# Reading the interface between a minibinder and a DUF3024 protein

The target, a DUF3024 domain-containing protein from Paenibacillaceae: MDPFTIRRLGKLLDGYIDLKVPREVRASVRLKYAWDGDRLTLSEERPDYGSRQWTRTAIAQFRLERGIWSVYALDDDGEWSLVPSITPCPDFERQLERVELDREGVFWTSPALIN

The starting design, an 88-residue minibinder: IKLFKEDYEGMSEEEKKKFFEIHKEINEYRSKAFEYGEPLRDIFQKLRSLRTKLEVLGKTEEDLEKFQKELEEIKKEYEELAKKYDAQ

Co-folded model of the target and the binder:
Amino acid sequence: MDPFTIRRLGKLLDGYIDLKVPREVRASVRLKYAWDGDRLTLSEERPDYGSRQWTRTAIAQFRLERGIWSVYALDDDGEWSLVPSITPCPDFERQLERVELDREGVFWTSPALIN
Amino acid sequence: IKLFKEDYEGMSEEEKKKFFEIHKEINEYRSKAFEYGEPLRDIFQKLRSLRTKLEVLGKTEEDLEKFQKELEEIKKEYEELAKKYDAQ
Repeated sequence: MDPFTIRRLGKLLDGYIDLKVPREVRASVRLKYAWDGDRLTLSEERPDYGSRQWTRTAIAQFRLERGIWSVYALDDDGEWSLVPSITPCPDFERQLERVELDREGVFWTSPALIN
Repeated sequence: IKLFKEDYEGMSEEEKKKFFEIHKEINEYRSKAFEYGEPLRDIFQKLRSLRTKLEVLGKTEEDLEKFQKELEEIKKEYEELAKKYDAQ
């Protein structure tokens, strides 16, 4: 991923994270992102006070191929799967909005919580 | 934020019911606001922030009542803006 794109998307993600994680909750939860080539992984971190470390949970992965962003979620086996309802498109901000909306409940809902 | 069952084990059944009712209503109004796009972006963002506060801090009846009241204020703002844009 070229440095200009990394910087531009970093600003967009920082703004998204600032609104999603208000100051009142930042001692209890963080959102972070990391690049691996043309793949961007959004993760959530929570403190583990027993180990004095933040425990990370991957939420979504954005993959760029030929100018098109595809969106992946973790399945029950811990493997990245393309989300069928999120059509790949060139607009990263739109893909991030689709992850935030989470119409199918695949990014922000734990299967263990669903009755 | 991602919800885990363990996070809510200390709440009463009445508190859990109220939590999930508020959570469901936030998600309903988020979807409604999203359909309007840019004109209601601020409403969508307020609901996003409120949902996270509920998910992290909404463990007692007092906190749930606080977040319910905040939600009612956002719903009122949504209704005023939606009425304006539906008339166009």

The site has three parts. The binder's N-terminal loop lies against target strand residues Glu44, Arg46 and Ile59 and the loop around Trp108. Binder helix 1 meets the target helix bearing Glu100 and Leu101. Binder helix 2 runs from that patch to the target stretch between Leu19 and Val25.

Every structure and binding effect described here is computed, and none is measured. Each variant is built on and compared with the incumbent, the best design so far. Mutations always belong to the binder.

## S49H and R51K

On binder helix 2, Ser49 hydrogen-bonds to the backbone of target Leu19, while Arg51 forms a salt bridge with target Glu100, close to the like charge of Lys20. On this prediction, S49H and R51K would make binding weaker, so the starting design stays.

His49 rests against target Pro22 without the hydrogen bond, and Lys51 has no steady partner. Losing two polar links probably explains the decline, though their shares cannot be separated.

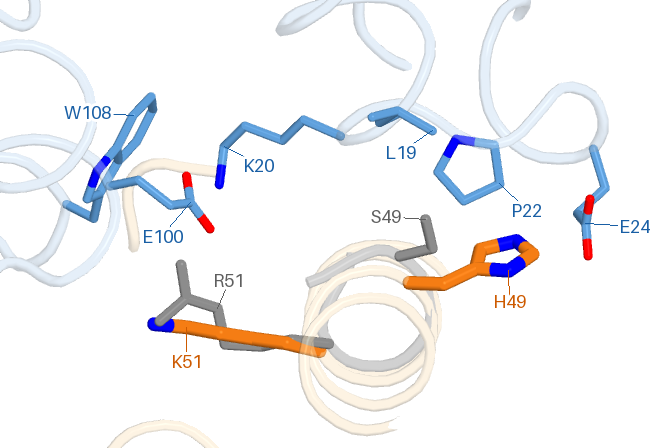
S49H and R51K near target Leu19, Pro22 and Glu100, with old side chains gray, new ones orange and target residues blue. Here and below, any dashes link polar atoms that lie close in one sampled model; the text goes by what most predictions agree on, which may be fewer bonds.

## T52W and V56A

Binder Thr52 hydrogen-bonds to the backbone of target Lys20 and touches Pro22; one helical turn along, Val56 meets target Val25. Together, T52W and V56A are predicted to disfavor binding strongly, and both are dropped.

No reliable bound structure emerges. Tryptophan may be too bulky so near the target backbone, and alanine offers less nonpolar surface, but there are no contacts to confirm either idea.

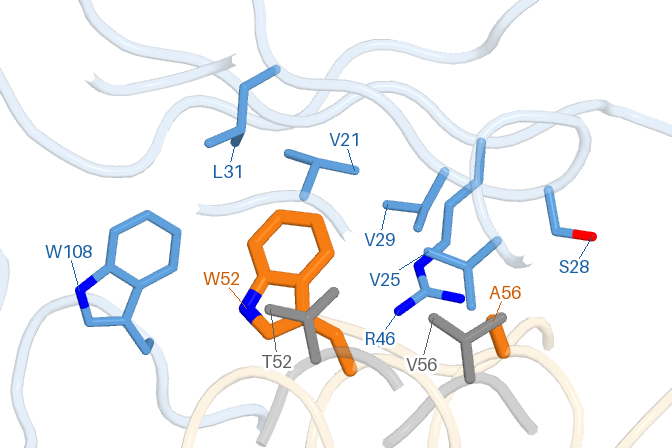
T52W and V56A near target Val21, Val25 and Val29.

## Y8I and V56M

Tyr8, in the binder's loop, only grazes target Leu113, and binder Val56 rests on target Val25. In the Y8I and V56M variant, the modelled interaction is preserved, without displacing the incumbent.

Ile8 remains peripheral. The longer Met56 reaches target Ser28 and Val29 as well as Val25, a reminder that a wider footprint need not improve a design.

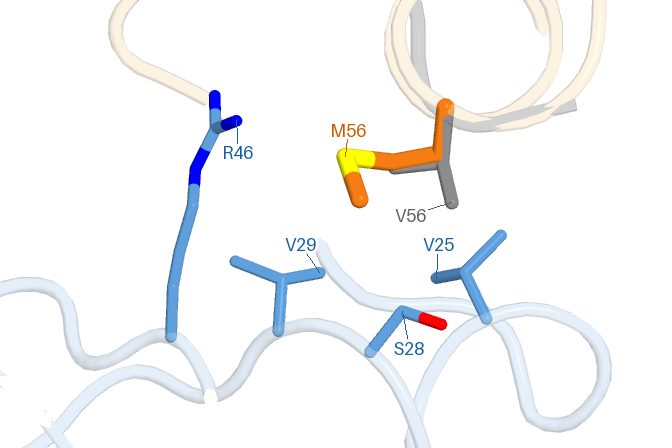
V56M beside target Val25, Ser28 and Val29.

## F34R and V56M

Phe34, on binder helix 1, lies against target Leu101, while binder Val56 again starts on target Val25. As for F34R with V56M, the binder is expected to end up binding far worse, and the pair is rejected.

The binder cannot be placed with confidence. Since Met56 is tolerated alongside Y8I, suspicion falls on F34R, which puts a charge where an aromatic ring covers a leucine, but no variant tests it alone.

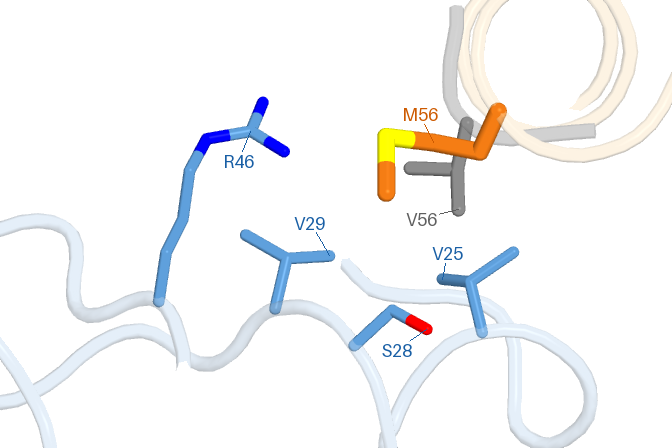
V56M, from the F34R and V56M variant, with target Val25, Ser28 and Val29.

## V56H and L57I

Binder Val56 and Leu57 share a nonpolar contact with target Val25. With V56H and L57I, the modelled binder grips the target worse, and neither is kept.

His56 touches target Val25 and Val29, and Ile57 touches target Glu24 and Val25. However, the binder shifts, and its N-terminal loop loses backbone hydrogen bonds to target Glu44 and Trp108. The cost may therefore arise away from the mutated positions.

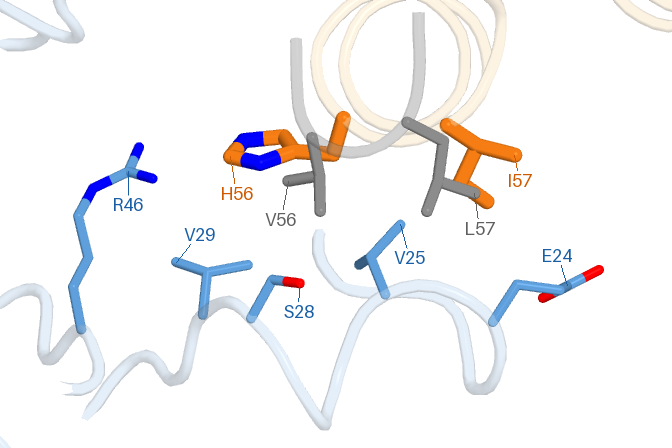
V56H and L57I beside target Glu24, Val25 and Val29.

## R30P and E35W

On binder helix 1, Arg30 pairs with target Glu100 and hydrogen-bonds to the backbone of Glu100 and Leu101. Binder Glu35 pairs with target Arg103. On this prediction, R30P and E35W would leave binding about the same, so the incumbent stands.

Neither new residue holds a steady contact. Given the lost salt bridges and proline's tendency to disrupt helices, the contacts do not explain this tolerance.

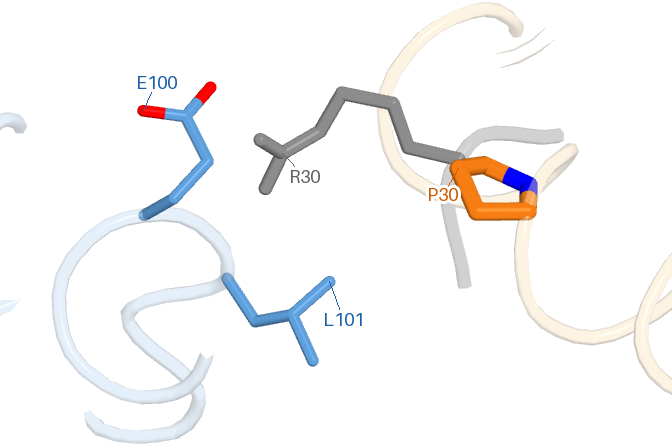
R30P opposite target Glu100 and Leu101.

## R30W and K53N

Binder Arg30 engages target Glu100 and Leu101, while Lys53, on binder helix 2, lies on target Pro22 and pairs with Glu24. R30W with K53N strongly disfavors computed binding and is discarded.

Trp30 still touches target Glu100 and Leu101, and Asn53 target Pro22, but both salt bridges and the arginine's hydrogen bonds vanish. Because Pro30 is tolerated, losing arginine seems an insufficient explanation; tryptophan's bulk or the combined losses may matter more.

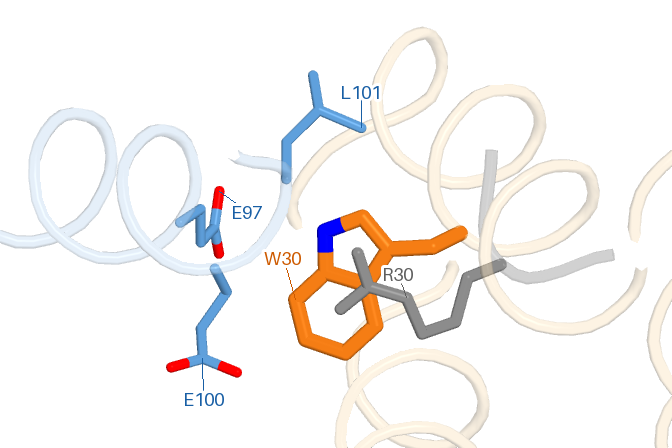
R30W beside target Glu97, Glu100 and Leu101.

## N27I and R48M

Asn27, on binder helix 1, has no steady partner. Arg48, on binder helix 2, sits against target Tyr16, Lys20 and Glu100. In the N27I and R48M variant, the predicted interaction is strengthened, making it the incumbent.

Met48 keeps those neighbors and adds target Leu19, while Ile27 makes no lasting contact. Methionine plausibly helps by offering nonpolar surface and removing a positive charge beside target Lys20, although an indirect effect of N27I remains possible.

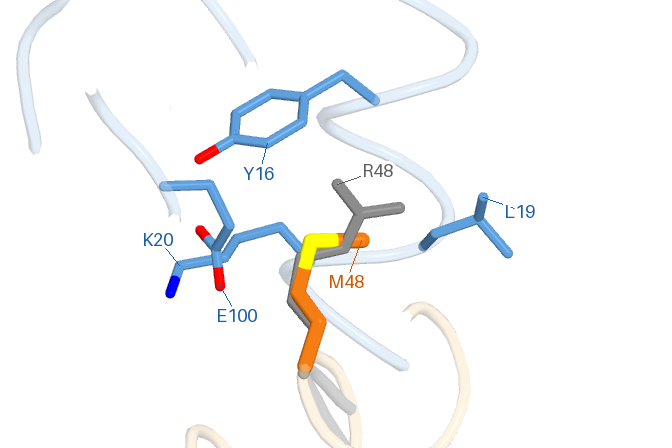
R48M among target Tyr16, Leu19, Lys20 and Glu100.

## M48E and K53M

Binder Met48 now touches target Tyr16, Leu19, Lys20 and Glu100, and binder Lys53 still engages target Pro22 and Glu24. As for M48E with K53M, the binder ends up binding far worse in the prediction, and the incumbent remains.

There is no dependable structure to inspect. Glu48 could be repelled by target Glu100, and Met53 cannot form a salt bridge, so either might contribute.

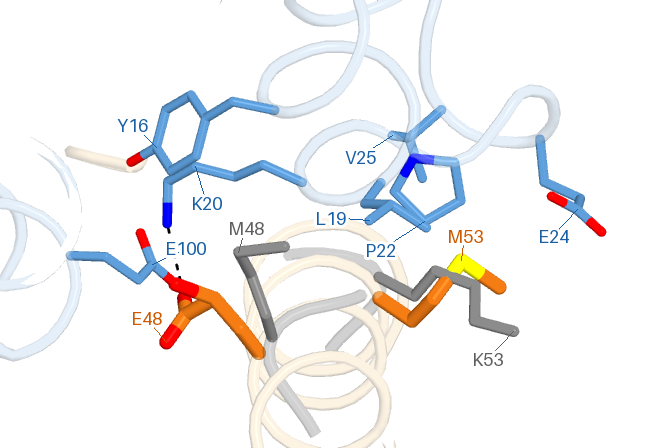
M48E and K53M near target Lys20, Pro22, Glu24 and Glu100.

## K53E and L57F

Binder Lys53 pairs with target Glu24, and binder Leu57 lies against target Glu24 and Val25. With K53E and L57F, this binder is predicted to grip the target about the same, and the pair is not adopted.

Glu53 loses steady contact, and Phe57 touches only target Glu24. The binder repositions, gaining hydrogen bonds from its Ser31 to target Arg103 and from its Phe34 backbone to target Arg94. These may offset the missing salt bridge.

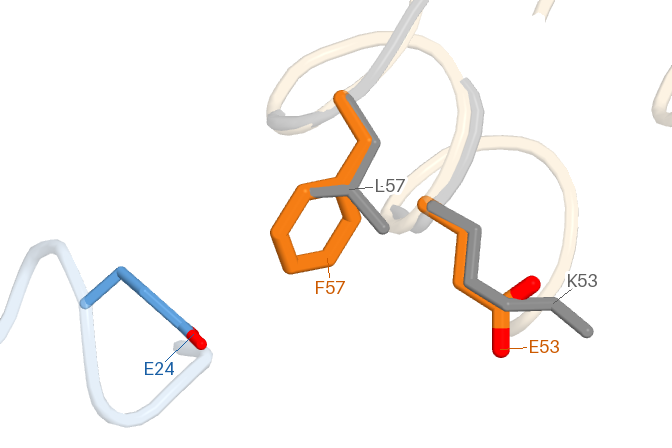
K53E and L57F near target Glu24, with the old binder overlaid on the new pose.

## I1D and S31R

Binder Ile1 lightly brushes target Glu44, Arg46, Trp108 and Thr109; Ser31, on binder helix 1, just reaches target Leu101. On this prediction, I1D and S31R would weaken binding, so both are set aside.

Asp1 finds no steady partner, and Arg31 stays marginal. The binder shifts, and its Lys53 loses the salt bridge to target Glu24. That bridge is dispensable in the preceding variant, so the cause is unclear.

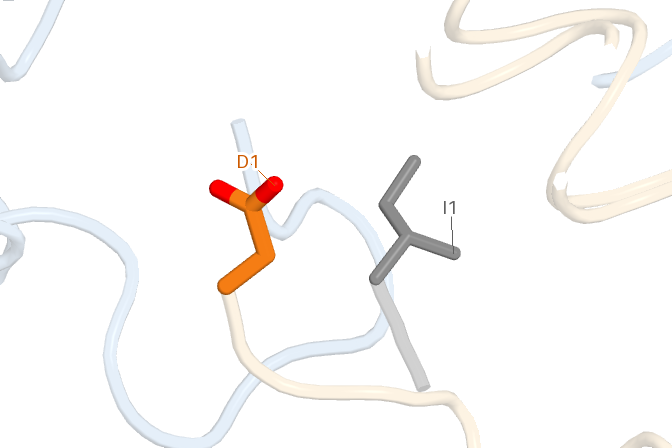
I1D, with the old binder overlaid on the new pose and no target residue near enough to draw.

## I1K and R41N

Binder Ile1 has only those glancing contacts, whereas Arg41, on binder helix 2, forms a salt bridge with target Glu93. I1K with R41N has a neutral influence on predicted binding, leaving the incumbent in place.

Neither replacement engages the target steadily. As the binder moves, its Phe4 meets target Ser110 and Pro111 and its Phe44 meets target Leu101, perhaps in compensation.

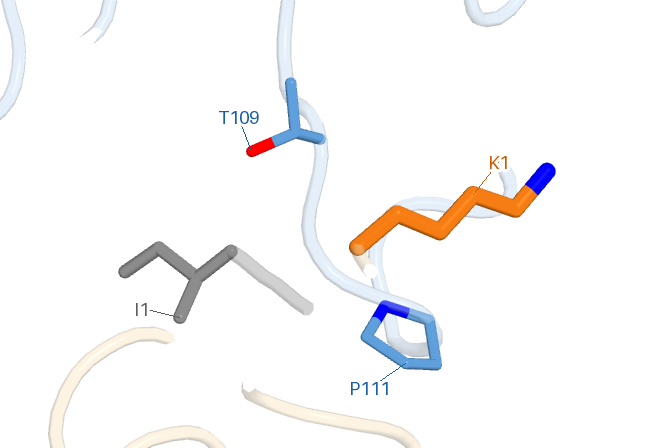
I1K near target Thr109 and Pro111, with the old binder overlaid on the new pose.

## I27N and M48G

Binder Ile27 has no regular partner, while binder Met48 lies among target Tyr16, Leu19, Lys20 and Glu100. In the I27N and M48G variant, the computed interaction is greatly strengthened, and it becomes the incumbent.

Gly48 scarcely reaches target Lys20 and Glu100, and Asn27 has no steady contact. Elsewhere, binder Ile1 settles on target Glu44, and binder Lys2 gains a hydrogen bond to the target Phe107 backbone and contact with Trp108.

Because I27N restores the starting residue, this design differs from the start only by R48G, which isolates the gain over that design. Perhaps this spot is crowded: uncharged methionine would fit better than arginine or glutamate, and removing the side chain would let the whole binder seat better still.

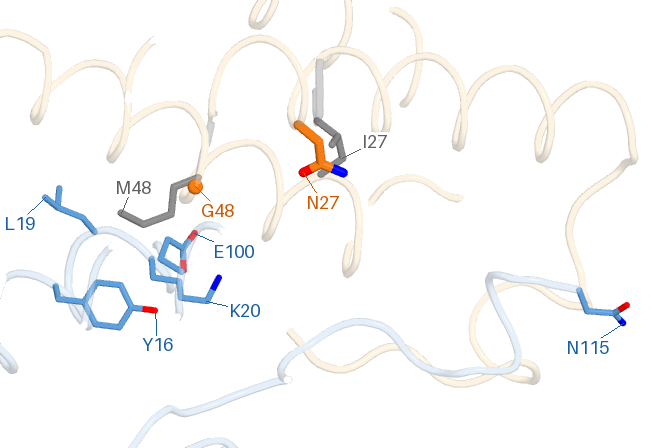
M48G and I27N with target Tyr16, Leu19, Lys20, Glu100 and Asn115.

## F4R and Y8F

In the binder's loop, Phe4 skims target Arg46, and Tyr8 now lacks a steady contact. As for F4R with Y8F, the binder is predicted to end up binding better, and both are carried forward.

Phe8 rests on target Ile114, a nonpolar partner suited to a ring without a hydroxyl. Arg4 lies against target Arg46 despite their like charges, as arginines sometimes do. The added packing may outweigh the repulsion, but neither mutation can be credited alone.

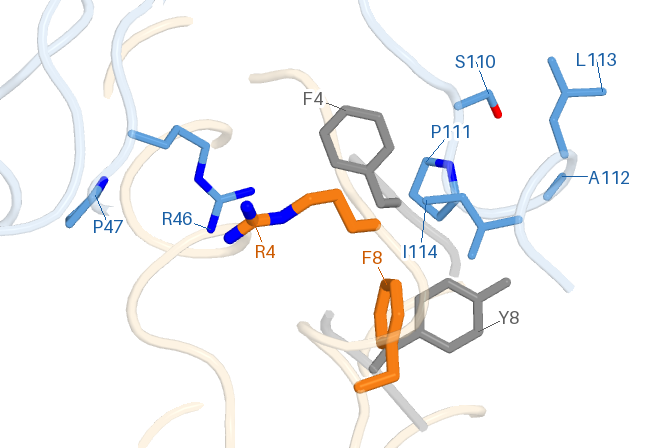
F4R and Y8F beside target Arg46, Pro111 and Ile114.

## I1Y and K2R

Binder Ile1 now contacts target Val29, Glu44 and Arg46. Binder Lys2 makes backbone hydrogen bonds to target Glu44 and Arg46 and also bonds to the backbone of target Phe107. With I1Y and K2R, the binder is expected to grip the target worse, so the incumbent holds.

Tyr1 gains a hydrogen bond to target Arg46 but leaves Glu44. Arg2 keeps its backbone bonds yet misses target Phe107, suggesting that lysine's compact amine fits there better, though tyrosine may share the blame.

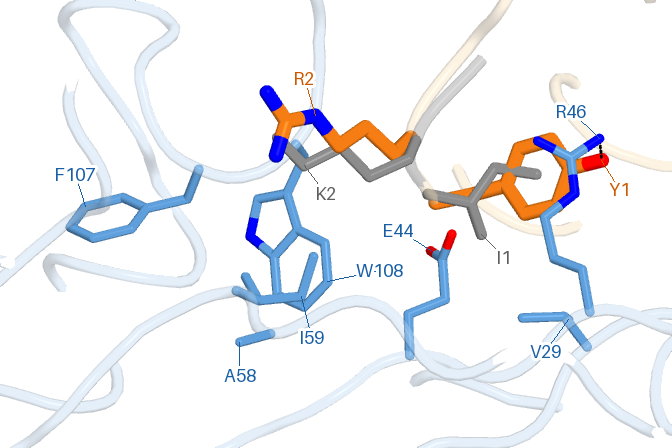
I1Y and K2R among target Val29, Glu44, Arg46 and Phe107.

## F34D and K53V

Binder Phe34 now spreads across target Arg94, Glu97, Arg98 and Leu101, while binder Lys53 touches target Pro22 and pairs with Glu24. On this prediction, F34D and K53V would make binding weaker, and they are not retained.

Asp34 has no lasting contact, and Val53 keeps its neighbors without the salt bridge. Both variants that put a charge at position 34 lose ground, which suggests that the ring matters, although each carries a second mutation.

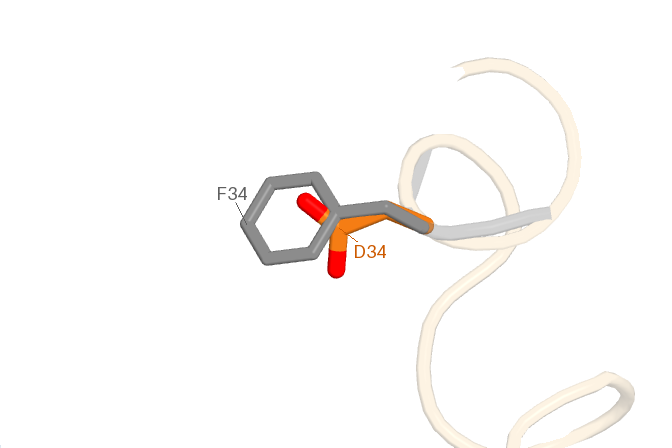
F34D, with the old binder overlaid on the new pose and no target residue within drawing range.

## What this target wants from a binder

The best design carries F4R, Y8F and R48G. It is predicted to bind far better than the start, with a confidently modelled interface.

Its sequence: IKLRKEDFEGMSEEEKKKFFEIHKEINEYRSKAFEYGEPLRDIFQKLGSLRTKLEVLGKTEEDLEKFQKELEEIKKEYEELAKKYDAQ

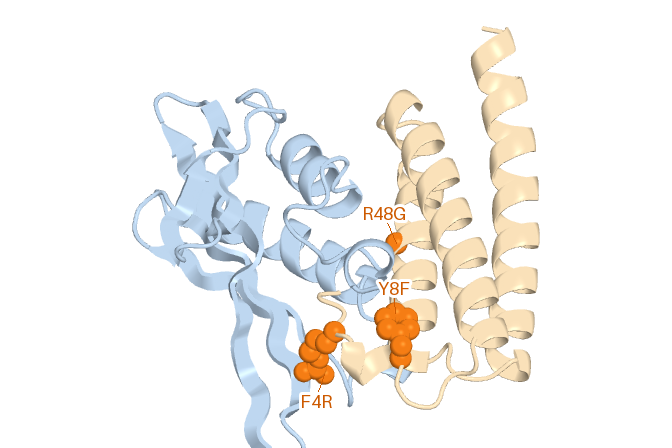
The whole complex, with the target pale blue, the binder pale orange and side chains that differ from the start as orange spheres.

The predictions most clearly favor glycine at binder position 48, facing target Lys20 and Glu100. Further along helix 2, they favor keeping small, polar Ser49 and Thr52 for hydrogen bonds to the target backbone, and nonpolar residues at 56 and 57 over target Val25.

Against the target helix around Leu101, the favored design presents aromatic Phe34 and Phe44. Binder Arg30, Glu35, Arg41 and Lys53 supply salt bridges, though each is replaced in some variant without a net predicted cost. In the binder's loop, the predictions favor Ile1 and Lys2 against the target strands, together with Arg4 by target Arg46 and Phe8 on target Ile114.

They argue against long or charged side chains at binder position 48. More tentatively, since the evidence comes from paired mutations, they disfavor charge at 34, tryptophan at 30 or 52, and replacements that sacrifice the hydrogen bonds of Lys2 or Ser49.